Designing an antibody against a Streptomyces peptidoglycan-binding domain-containing protein

The starting design is an antibody Fv whose loops sit against helices and neighbouring loops of this protein. All structures and outcomes here come from computation, not experiment. Each chain is numbered sequentially.

Target: TPTPTPPAADPDGPGTLREGATGPEVTELQERLLRIPDVYRDGSTSGRYDPALTAAVARFQLWYGIRGDETGVYGNDTRLALESRTAPVVD

Starting design: VH: QVQLQQWGAGLLKPSETLSLTCGVYGESISGNFWSWVRQPPGKRLEWIGEILQFGHTIYHPSLKSRVTISLDMSKNQFSLNLTSVTAADTAVYFCARSRYTGYEPTDPWGQGTLVTVSS VL: DIQMTQSPSFVSASVGDRVTITCRASQGNAKFAAWYQQKPGKAPKLVIYAVSRLGSGVPSRFSGSGSGTEFTLTISSLQPEDFATYYCQHLGIYRSFGQGTKLEIK

Backbone model:
Amino acid sequence: TPTPTPPAADPDGPGTLREGATGPEVTELQERLLRIPDVYRDGSTSGRYDPALTAAVARFQLWYGIRGDETGVYGNDTRLALESRTAPVVD
Amino acid sequence: QVQLQQWGAGLLKPSETLSLTCGVYGESISGNFWSWVRQPPGKRLEWIGEILQFGHTIYHPSLKSRVTISLDMSKNQFSLNLTSVTAADTAVYFCARSRYTGYEPTDPWGQGTLVTVSS
Amino acid sequence: DIQMTQSPSFVSASVGDRVTITCRASQGNAKFAAWYQQKPGKAPKLVIYAVSRLGSGVPSRFSGSGSGTEFTLTISSLQPEDFATYYCQHLGIYRSFGQGTKLEIK
């Protein structure tokens, strides 16, 4: 994993998810990406940020023109773009 | 100032293919999303679809089997093809820019083209 | 698919009145919405984007607010040029529009 020049700062901002992450935040990301056409084909809601999810995030970034986050990393710009399109379903 | 101008045939018979083109003036077509919206007479605006980066498209599910949106980077234009038209496709068709940064508003819009499908 | 429902369907109001139009998404918490003004025979014009941000050249009497499934457009002091039909749009996957609110000036 590359280390940014200021080692205390995550270049993609707080709350960033990347390969190796686990938990309900990863599940939410997976659920949202499954709603986007063609991005996360055959994806899962495992809660594990595996290489397939990394590729799907990268594909989303590519097609949706997101340039502010590291490729394959779910940072602030990617989160804004995804959440703006996939607001959670509430009862 | 960015402007969109659209053209194409406005009178079709059933089963023909609707084909409209939108020219983009004042900026490069790359770096934005480009959409088509239609408005049947007296009815609401209906989003048809848009083309995103690198030619990826998203279409409204009700039209997906009949619609194609394409870019022509060399002419700075994008287009709409809608196959197998019926009277239900009669509408004013608008092209529009969807901005990809921030909250992605739709502006500017083309001037609109009335497409009438007759018998 | 997300449907947007506007209320009221039409408003009759006087110059100087405050007018509020509401848009409700059929499902989910719609995070962002936009509002458009359309005059007869013309293309829609952006009024509000990102829930509350003014479009370019839009007078400050227009404002937007909302969260969850409900969004509002407010005109604080209605002017004669504000006579038009107003549409909300959900900025989700399929970008659906509301059915419109026709604003008539008395």
């Amino acid at each position: 994993t590359p280390t940014p020049t200021p080692p205390a700062a995550d270049p993609d901002g707080p709350g960033t998810l990347r390969e190796g992450a686990t938990g309900p935040e990863v599940t939410e990301l997976q659920e949202r990406l499954l709603r986007i056409p063609d991005v996360y084909r055959d994806g899962s809601t495992s809660g594990r940020y595996d290489p397939a999810l990394t590729a799907a995030v990268a594909r989303f970034q590519l097609w949706y023109g997101i340039r502010g986050d590291e490729t394959g990393v779910y940072g602030n710009d990617t989160r804004l773009a995804l959440e703006s399109r996939t607001a959670p379903v509430v009862d | 100032q960015v402007q969109l101008q659209q053209w194409g045939a406005g009178l079709l018979k059933p089963s023909e293919t609707l084909s409209l083109t939108c020219g983009v003036y004042g900026e490069s077509i790359s770096g934005n999303f480009w959409s088509w919206v239609r408005q049947p007479p007296g009815k609401r605006l209906e989003w048809i679809g848009e083309i995103l980066q690198f030619g990826h498209t998203i279409y409204h599910p009700s039209l997906k089997s009949r619609v194609t949106i394409s870019l022509d980077m060399s002419k700075n234009q994008f287009s709409l093809n809608l196959t197998s038209v019926t009277a239900a496709d009669t509408a004013v068709y608008f092209c529009a820019r969807s901005r990809y940064t921030g909250y992605e508003p739709t502006d500017p819009w083309g001037q609109g083209t009335l497409v009438t499908v007759s018998s | 698919d997300i449907q947007m429902t506007q209320s009221p369907s039409f408003v009759s109001a006087s110059v100087g009145d405050r007018v509020t139009i509401t848009c409700r998404a059929s499902q989910g918490n719609a995070k962002f919405a936009a509002w458009y003004q359309q005059k007869p025979g013309k293309a829609p014009k952006l009024v509000i984007y990102a829930v509350s941000r003014l479009g370019s050249g839009v007078p400050s009497r227009f404002s937007g607010s909302g969260s969850g499934t409900e969004f509002t457009l407010t005109i604080s002091s209605l002017q004669p040029e504000d006579f038009a039909t107003y549409y909300c749009q959900h900025l989700g996957i399929y970008r659906s529009f509301g059915q419109g609110t026709k604003l008539e000036i008395k």

Heavy-chain CDR-H2 lies along target Leu62 to Gly65, while CDR-H3 reaches Arg67 and Leu80. The light chain meets target Arg35 to Pro37 and the helix from Leu80 to Arg85.

Design 1 is heavy-chain Tyr100Phe with light-chain Phe32Arg. Tyr100 hydrogen-bonds to target Arg67, and Phe32 rests against target Leu80 and Ser84. Could these mutations give a tighter hold?

Prediction: No, a far looser hold. The variant cannot be placed reliably. A charge beside nonpolar Leu80 may be unwelcome, but the mutations cannot be judged separately.

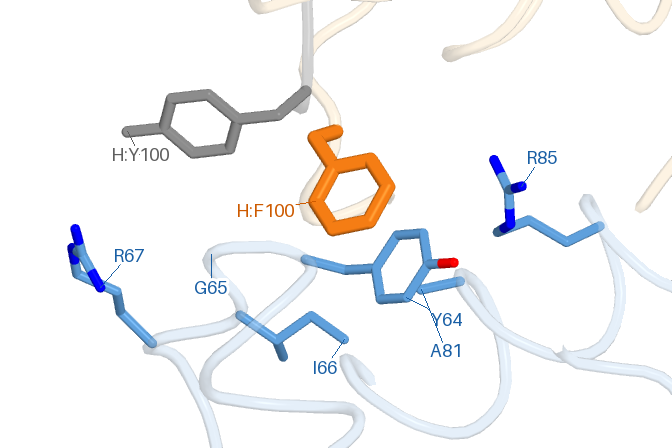
Heavy-chain Tyr100Phe near target Gly65 and Arg67, with the old side chain gray, the new one orange and the target blue. In every panel, a dashed line is a polar contact in that particular model; the text follows the consensus of the predictions, so the two can differ.

Design 2 is heavy-chain Ile58Val/Tyr103Trp with light-chain Asn29Gly/Gly92Tyr. Ile58 touches target Pro37 and Tyr103 touches Leu80, while Asn29 and Gly92 only graze the target. Is this an improvement or a regression?

Prediction: An improvement, making this the best design so far. Trp103 adds target Pro6 and Pro7, and Tyr92 reaches Thr86; Val58 and Gly29 make little contact. Heavy-chain Glu50 gains a salt bridge to target Arg85, and light-chain Arg53 bonds to the backbone of target Thr5. Aromatic rings stack well on proline, so the tryptophan plausibly helps, though no mutation is isolated.

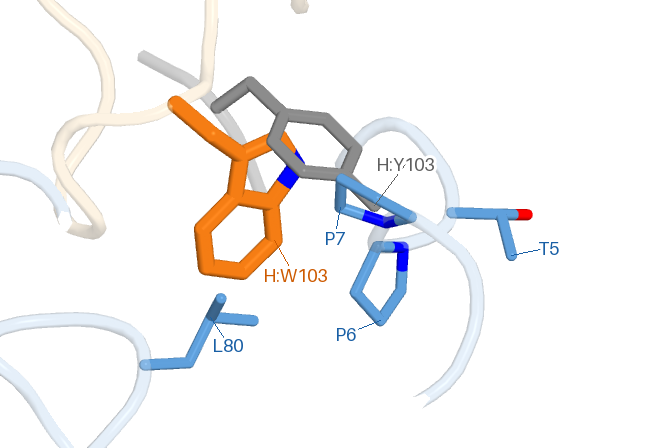
Heavy-chain Tyr103Trp beside target Pro6, Pro7 and Leu80, with the old binder laid onto the new pose.

Design 3 is heavy-chain Phe54Val with light-chain Ala30Asn/Phe32Tyr/Ile93Gln. Phe54 touches target Leu62, Ala30 touches Ser84, Phe32 spans Pro7, Leu80 and Ser84, and Ile93 shares a backbone hydrogen bond with Arg85. How would you characterise the outcome?

Prediction: Impaired binding. Val54 keeps Leu62 and Asn30 bonds to Ser84's backbone, but Tyr32 leaves Leu80 and Gln93 trades Arg85 for Arg35. The new polar contacts apparently fail to repay these losses.

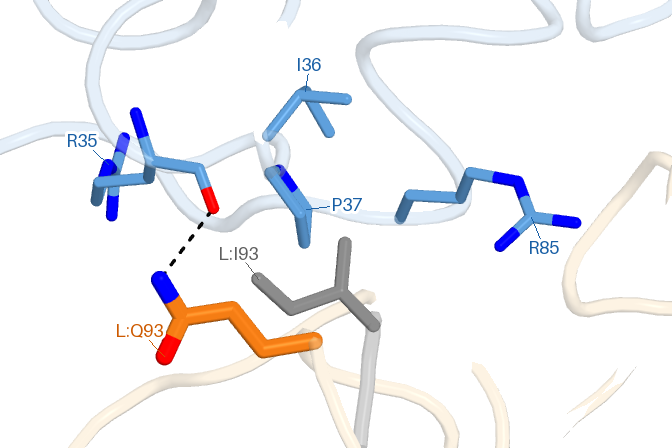
Light-chain Ile93Gln among target Arg35, Pro37 and Arg85.

Design 4 is heavy-chain Glu27Tyr/Gln53Tyr/Tyr100Leu with light-chain Gln27Phe. Gln53 rests on target Trp63, sharing a backbone hydrogen bond; the others now make little or no contact. Would these be worth keeping?

Prediction: No, binding declines sharply. Tyr53 keeps the bond and adds target Gly65, while light-chain Tyr94 loses target Pro37. These small shifts do not explain the drop.

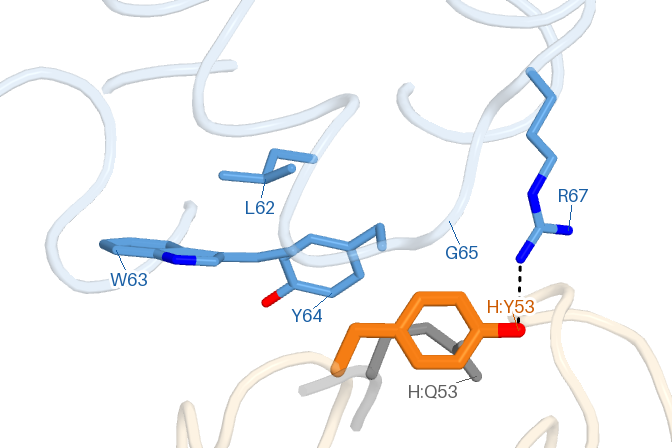
Heavy-chain Gln53Tyr beside target Trp63 and Gly65.

Design 5 is heavy-chain Gln53Val/Arg99Glu. Gln53 lies against target Trp63, and Arg99 brushes the target's N-terminus and Arg85. Does the pair strengthen or weaken binding?

Prediction: It weakens it. Val53 keeps only the backbone bond, and Glu99 has no lasting contact. Heavy-chain Trp103 loses target Pro6 and Pro7, which may outweigh a new salt bridge from heavy-chain Glu104 to target Arg85.

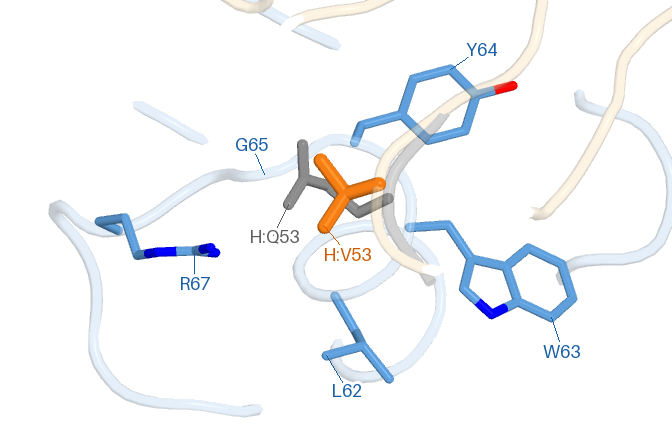
Heavy-chain Gln53Val beside target Trp63 and Tyr64.

Design 6 is heavy-chain Glu27Thr/Phe33Trp with light-chain Lys31His/Ile93Trp. Glu27 grazes target Thr1, Phe33 touches Tyr64, Lys31 pairs with Glu83, and Ile93 lies against Arg85. Could this tighten the hold?

Prediction: No, it loosens greatly. No dependable pose emerges. The tryptophans may crowd the interface, and mostly uncharged histidine is a poor partner for glutamate.

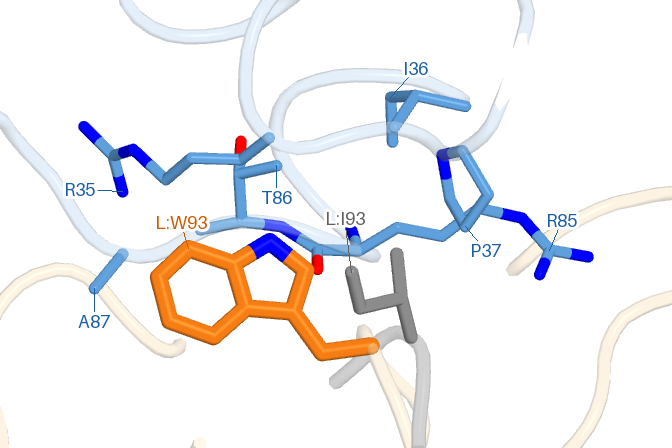
Light-chain Ile93Trp near target Pro37 and Arg85, laid onto the earlier design's pose.

Design 7 is heavy-chain Leu52Ile/Gln53Trp. Leu52 touches target Tyr64, and Gln53 holds Trp63. Does binding improve or regress?

Prediction: It regresses badly. The binder's position becomes uncertain. Branching near the backbone and a bulky ring might disturb the loop's fit.

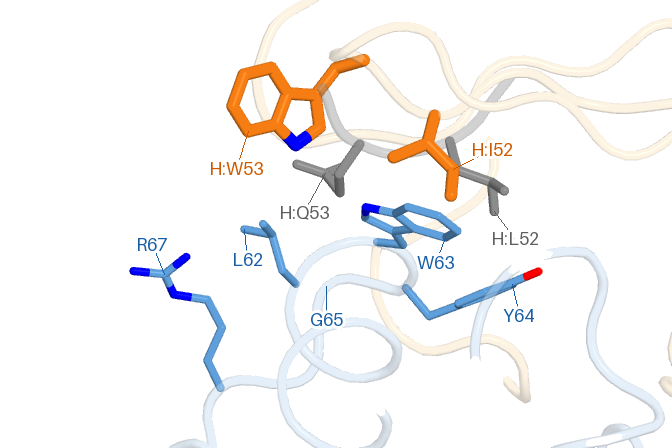
Heavy-chain Leu52Ile/Gln53Trp beside target Trp63 and Tyr64.

Design 8 is heavy-chain Gln53Tyr/Trp103Val. Gln53 meets target Trp63, while Trp103 covers Pro6, Pro7 and Leu80. What happens to binding?

Prediction: It is severely impaired. Tyr53 spreads onto target Tyr64 and Gly65, but Val103 merely brushes Ser84, and light-chain Phe32 and Arg53 lose Pro7 and Thr5. Valine is probably too small for this patch, though Tyr53 also features in Design 4 and may share the blame.

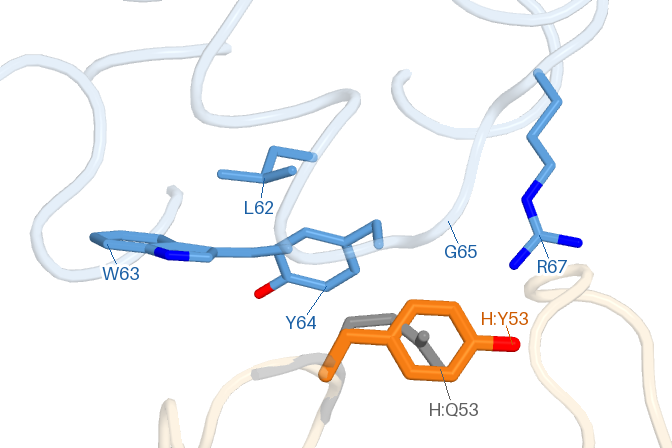
Heavy-chain Gln53Tyr alongside target Trp63, Tyr64 and Gly65.

Design 9 is heavy-chain Glu50Pro with light-chain Leu91Ile. Glu50 forms a salt bridge with target Arg85, and Leu91 grazes Ser84 and Arg85. Is the pair worth adopting?

Prediction: No, binding falls steeply. No reliable complex is found. Proline removes the charge and may distort the strand leading into CDR-H2.

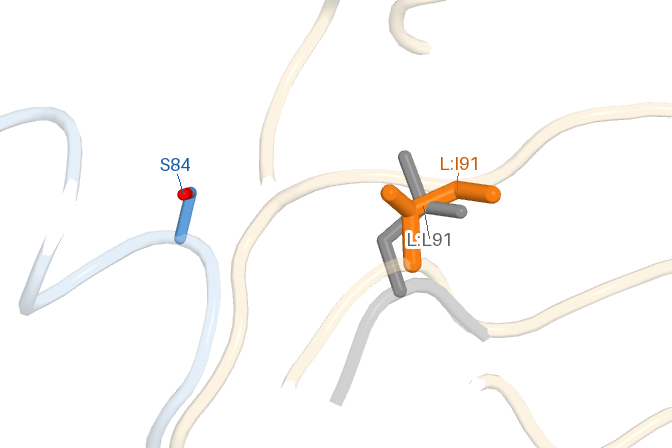
Light-chain Leu91Ile near target Ser84, laid onto the earlier design's pose.

Design 10 is heavy-chain Tyr100Leu with light-chain Leu91Asn. Tyr100 lightly touches target Tyr64, Gly65 and Arg85, and Leu91 skims Ser84 and Arg85. Is binding strengthened or weakened?

Prediction: Strengthened, and this becomes the best design so far. Leu100's backbone bonds to target Arg85, Asn91 stays in light contact, and heavy-chain Glu50 loses its salt bridge. Asparagine may suit these polar surroundings. Leu100 also appears in Design 4, so its value may depend on the accompanying mutations.

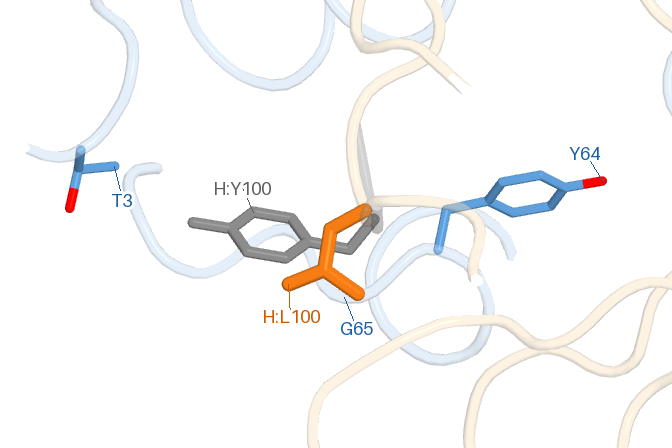
Heavy-chain Tyr100Leu near target Thr3, Tyr64 and Gly65.

Design 11 is heavy-chain Gly102Asp with light-chain Arg53Pro. Gly102 brushes target Ser84 and Arg85, and Arg53 bonds to the backbone of Thr5 and Pro6. Could these give a tighter hold?

Prediction: No, the hold stays similar, and neither is kept. Both new residues lack lasting target contact, suggesting that Arg53's bonds are dispensable.

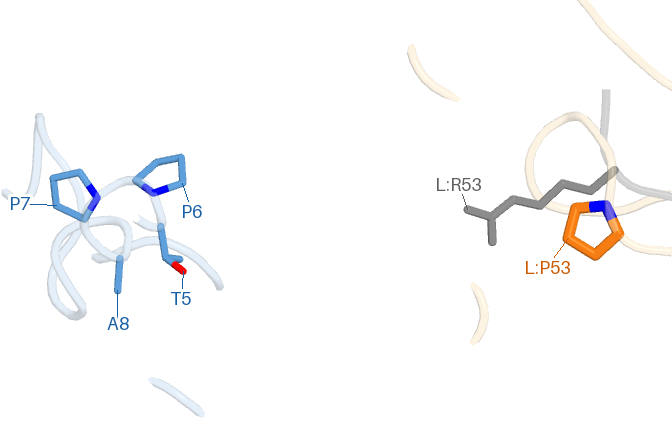
Light-chain Arg53Pro near target Thr5 and Pro6.

Design 12 is heavy-chain Phe33Trp/Leu100Val. Phe33 rests against target Tyr64, and Leu100's backbone bonds to Arg85. Is this an improvement or a regression?

Prediction: A large regression. Trp33 still meets Tyr64, but Val100 loses the bond and light-chain Ile93 shifts its packing from target Arg85 to Arg35. Either mutation could be unsettling the fit around Arg85.

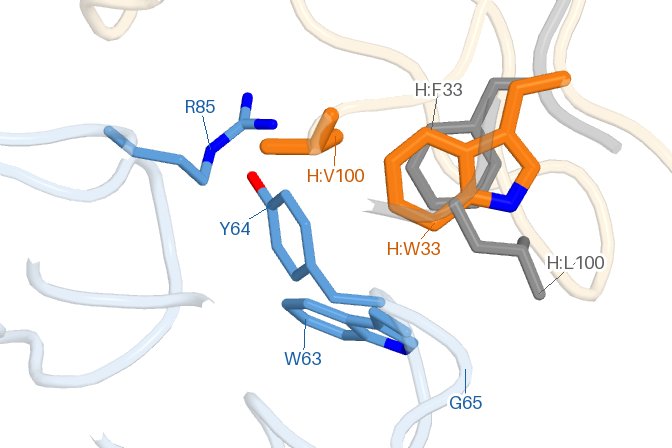
Heavy-chain Phe33Trp/Leu100Val near target Tyr64 and Arg85.

Design 13 is heavy-chain His56Asn with light-chain Arg53Asn. His56 touches target Asp38 and Trp63, and Arg53 bonds to Thr5 and Pro6. How does binding fare?

Prediction: It is greatly impaired. The variant finds no convincing position. Since Design 11 tolerates losing Arg53, the missing histidine ring is the likelier cause.

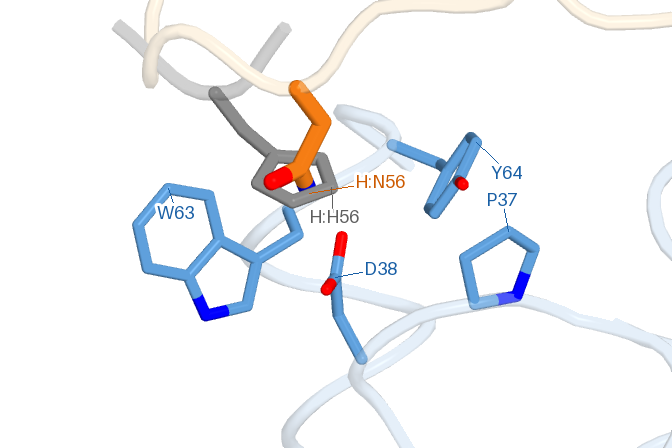
Heavy-chain His56Asn beside target Asp38 and Trp63.

Design 14 is light-chain Tyr49Ser/Asn91Tyr/Tyr92Ile/Ile93Asp. Tyr49 grazes target Pro4, and Asn91 skims Ser84 and Arg85. Tyr92 covers Arg85 to Ala87, and Ile93 touches Ile36, Pro37 and Arg85. Would these be worth keeping?

Prediction: No, binding declines steeply. Ile92 reaches the same residues, but Asp93 retains only the backbone bond to Arg85. A carboxylate probably suits nonpolar Ile36 and Pro37 poorly, although the other mutations may contribute.

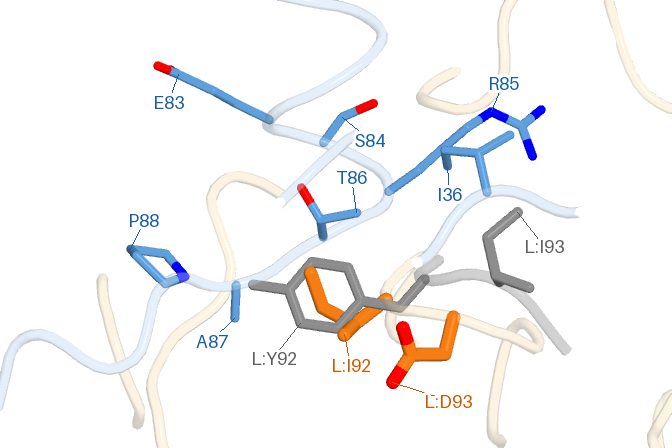
Light-chain Tyr92Ile/Ile93Asp near target Ile36 and Arg85 to Ala87.

Design 15 is heavy-chain Leu100Ala with light-chain Lys31Thr/Tyr92Lys/Ile93Tyr. Leu100 and Ile93 bond to target Arg85, Lys31 pairs with Glu83, and Tyr92 covers Arg85 to Ala87. Does this strengthen or weaken binding?

Prediction: It weakens it greatly. Both backbone bonds survive, but Thr31 loses the salt bridge, Lys92 loses Thr86, and Tyr93 packs against Arg35 and Pro37. Backbone bonds alone seem insufficient.

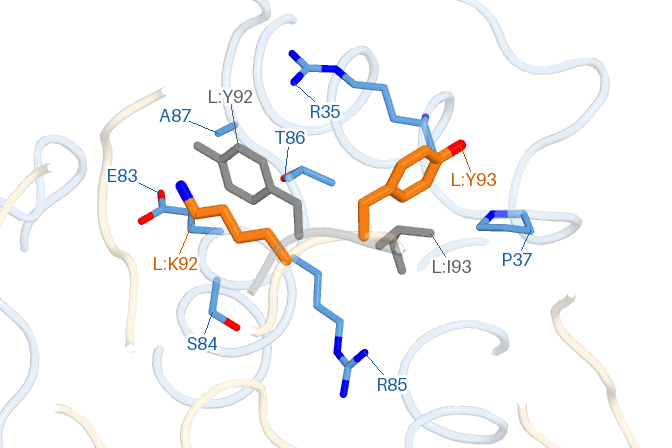
Light-chain Tyr92Lys/Ile93Tyr near target Arg35, Pro37, Arg85 and Ala87.

Design 16 is heavy-chain Leu52Asn/His56Tyr with light-chain Arg53Ser/Tyr92Gly. Leu52 touches target Tyr64, His56 meets Asp38 and Trp63, Arg53 bonds to Thr5 and Pro6, and Tyr92 covers Arg85 to Ala87. Could this tighten the hold?

Prediction: No, it is far looser. No trustworthy pose results, perhaps because both chains give up packing surface at once.

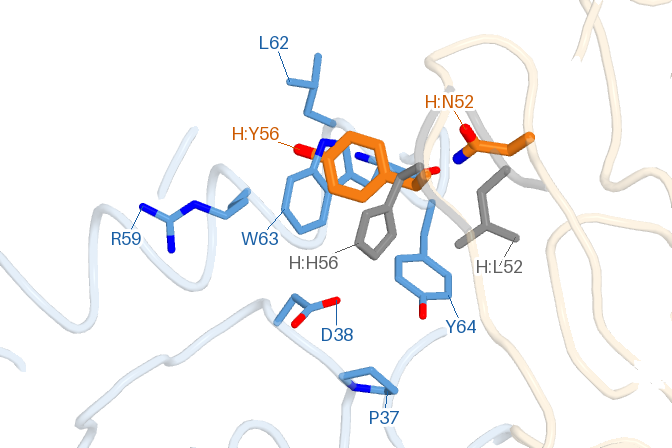
Heavy-chain Leu52Asn/His56Tyr near target Asp38, Trp63 and Tyr64, laid onto the earlier design's pose.

The overall best is Design 10, carrying heavy-chain Ile58Val/Tyr100Leu/Tyr103Trp and light-chain Asn29Gly/Leu91Asn/Gly92Tyr. It is predicted to bind far better than the start, with moderate confidence in the modelled interface.

Final design: VH: QVQLQQWGAGLLKPSETLSLTCGVYGESISGNFWSWVRQPPGKRLEWIGEILQFGHTVYHPSLKSRVTISLDMSKNQFSLNLTSVTAADTAVYFCARSRLTGWEPTDPWGQGTLVTVSS VL: DIQMTQSPSFVSASVGDRVTITCRASQGGAKFAAWYQQKPGKAPKLVIYAVSRLGSGVPSRFSGSGSGTEFTLTISSLQPEDFATYYCQHNYIYRSFGQGTKLEIK

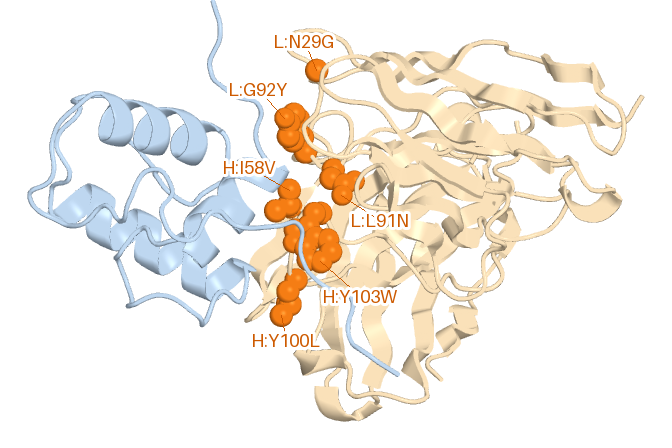
The final complex, with the target pale blue, the binder pale orange and the changed side chains as orange spheres.

What does this target want? Every design changes several residues, so the preferences are inferred. The predictions favor a large aromatic at heavy-chain 103 over target Pro6, Pro7 and Leu80, with light-chain Phe32 alongside. Around target Leu62 to Tyr64, they favor keeping heavy-chain Phe33, Leu52, Gln53, Phe54 and His56. At target Arg85, they favor backbone bonds from heavy-chain Leu100 and light-chain Ile93, whose nonpolar side chain also reaches Ile36 and Pro37. Nearby, they favor polar Asn91, aromatic Tyr92 and positive Lys31 opposite target Glu83, all on the light chain. Light-chain Arg53 appears optional. They disfavor designs with bulkier rings at heavy-chain 33 or 53, proline at heavy-chain 50, a small residue at heavy-chain 103, or charges at light-chain 32, 92 or 93.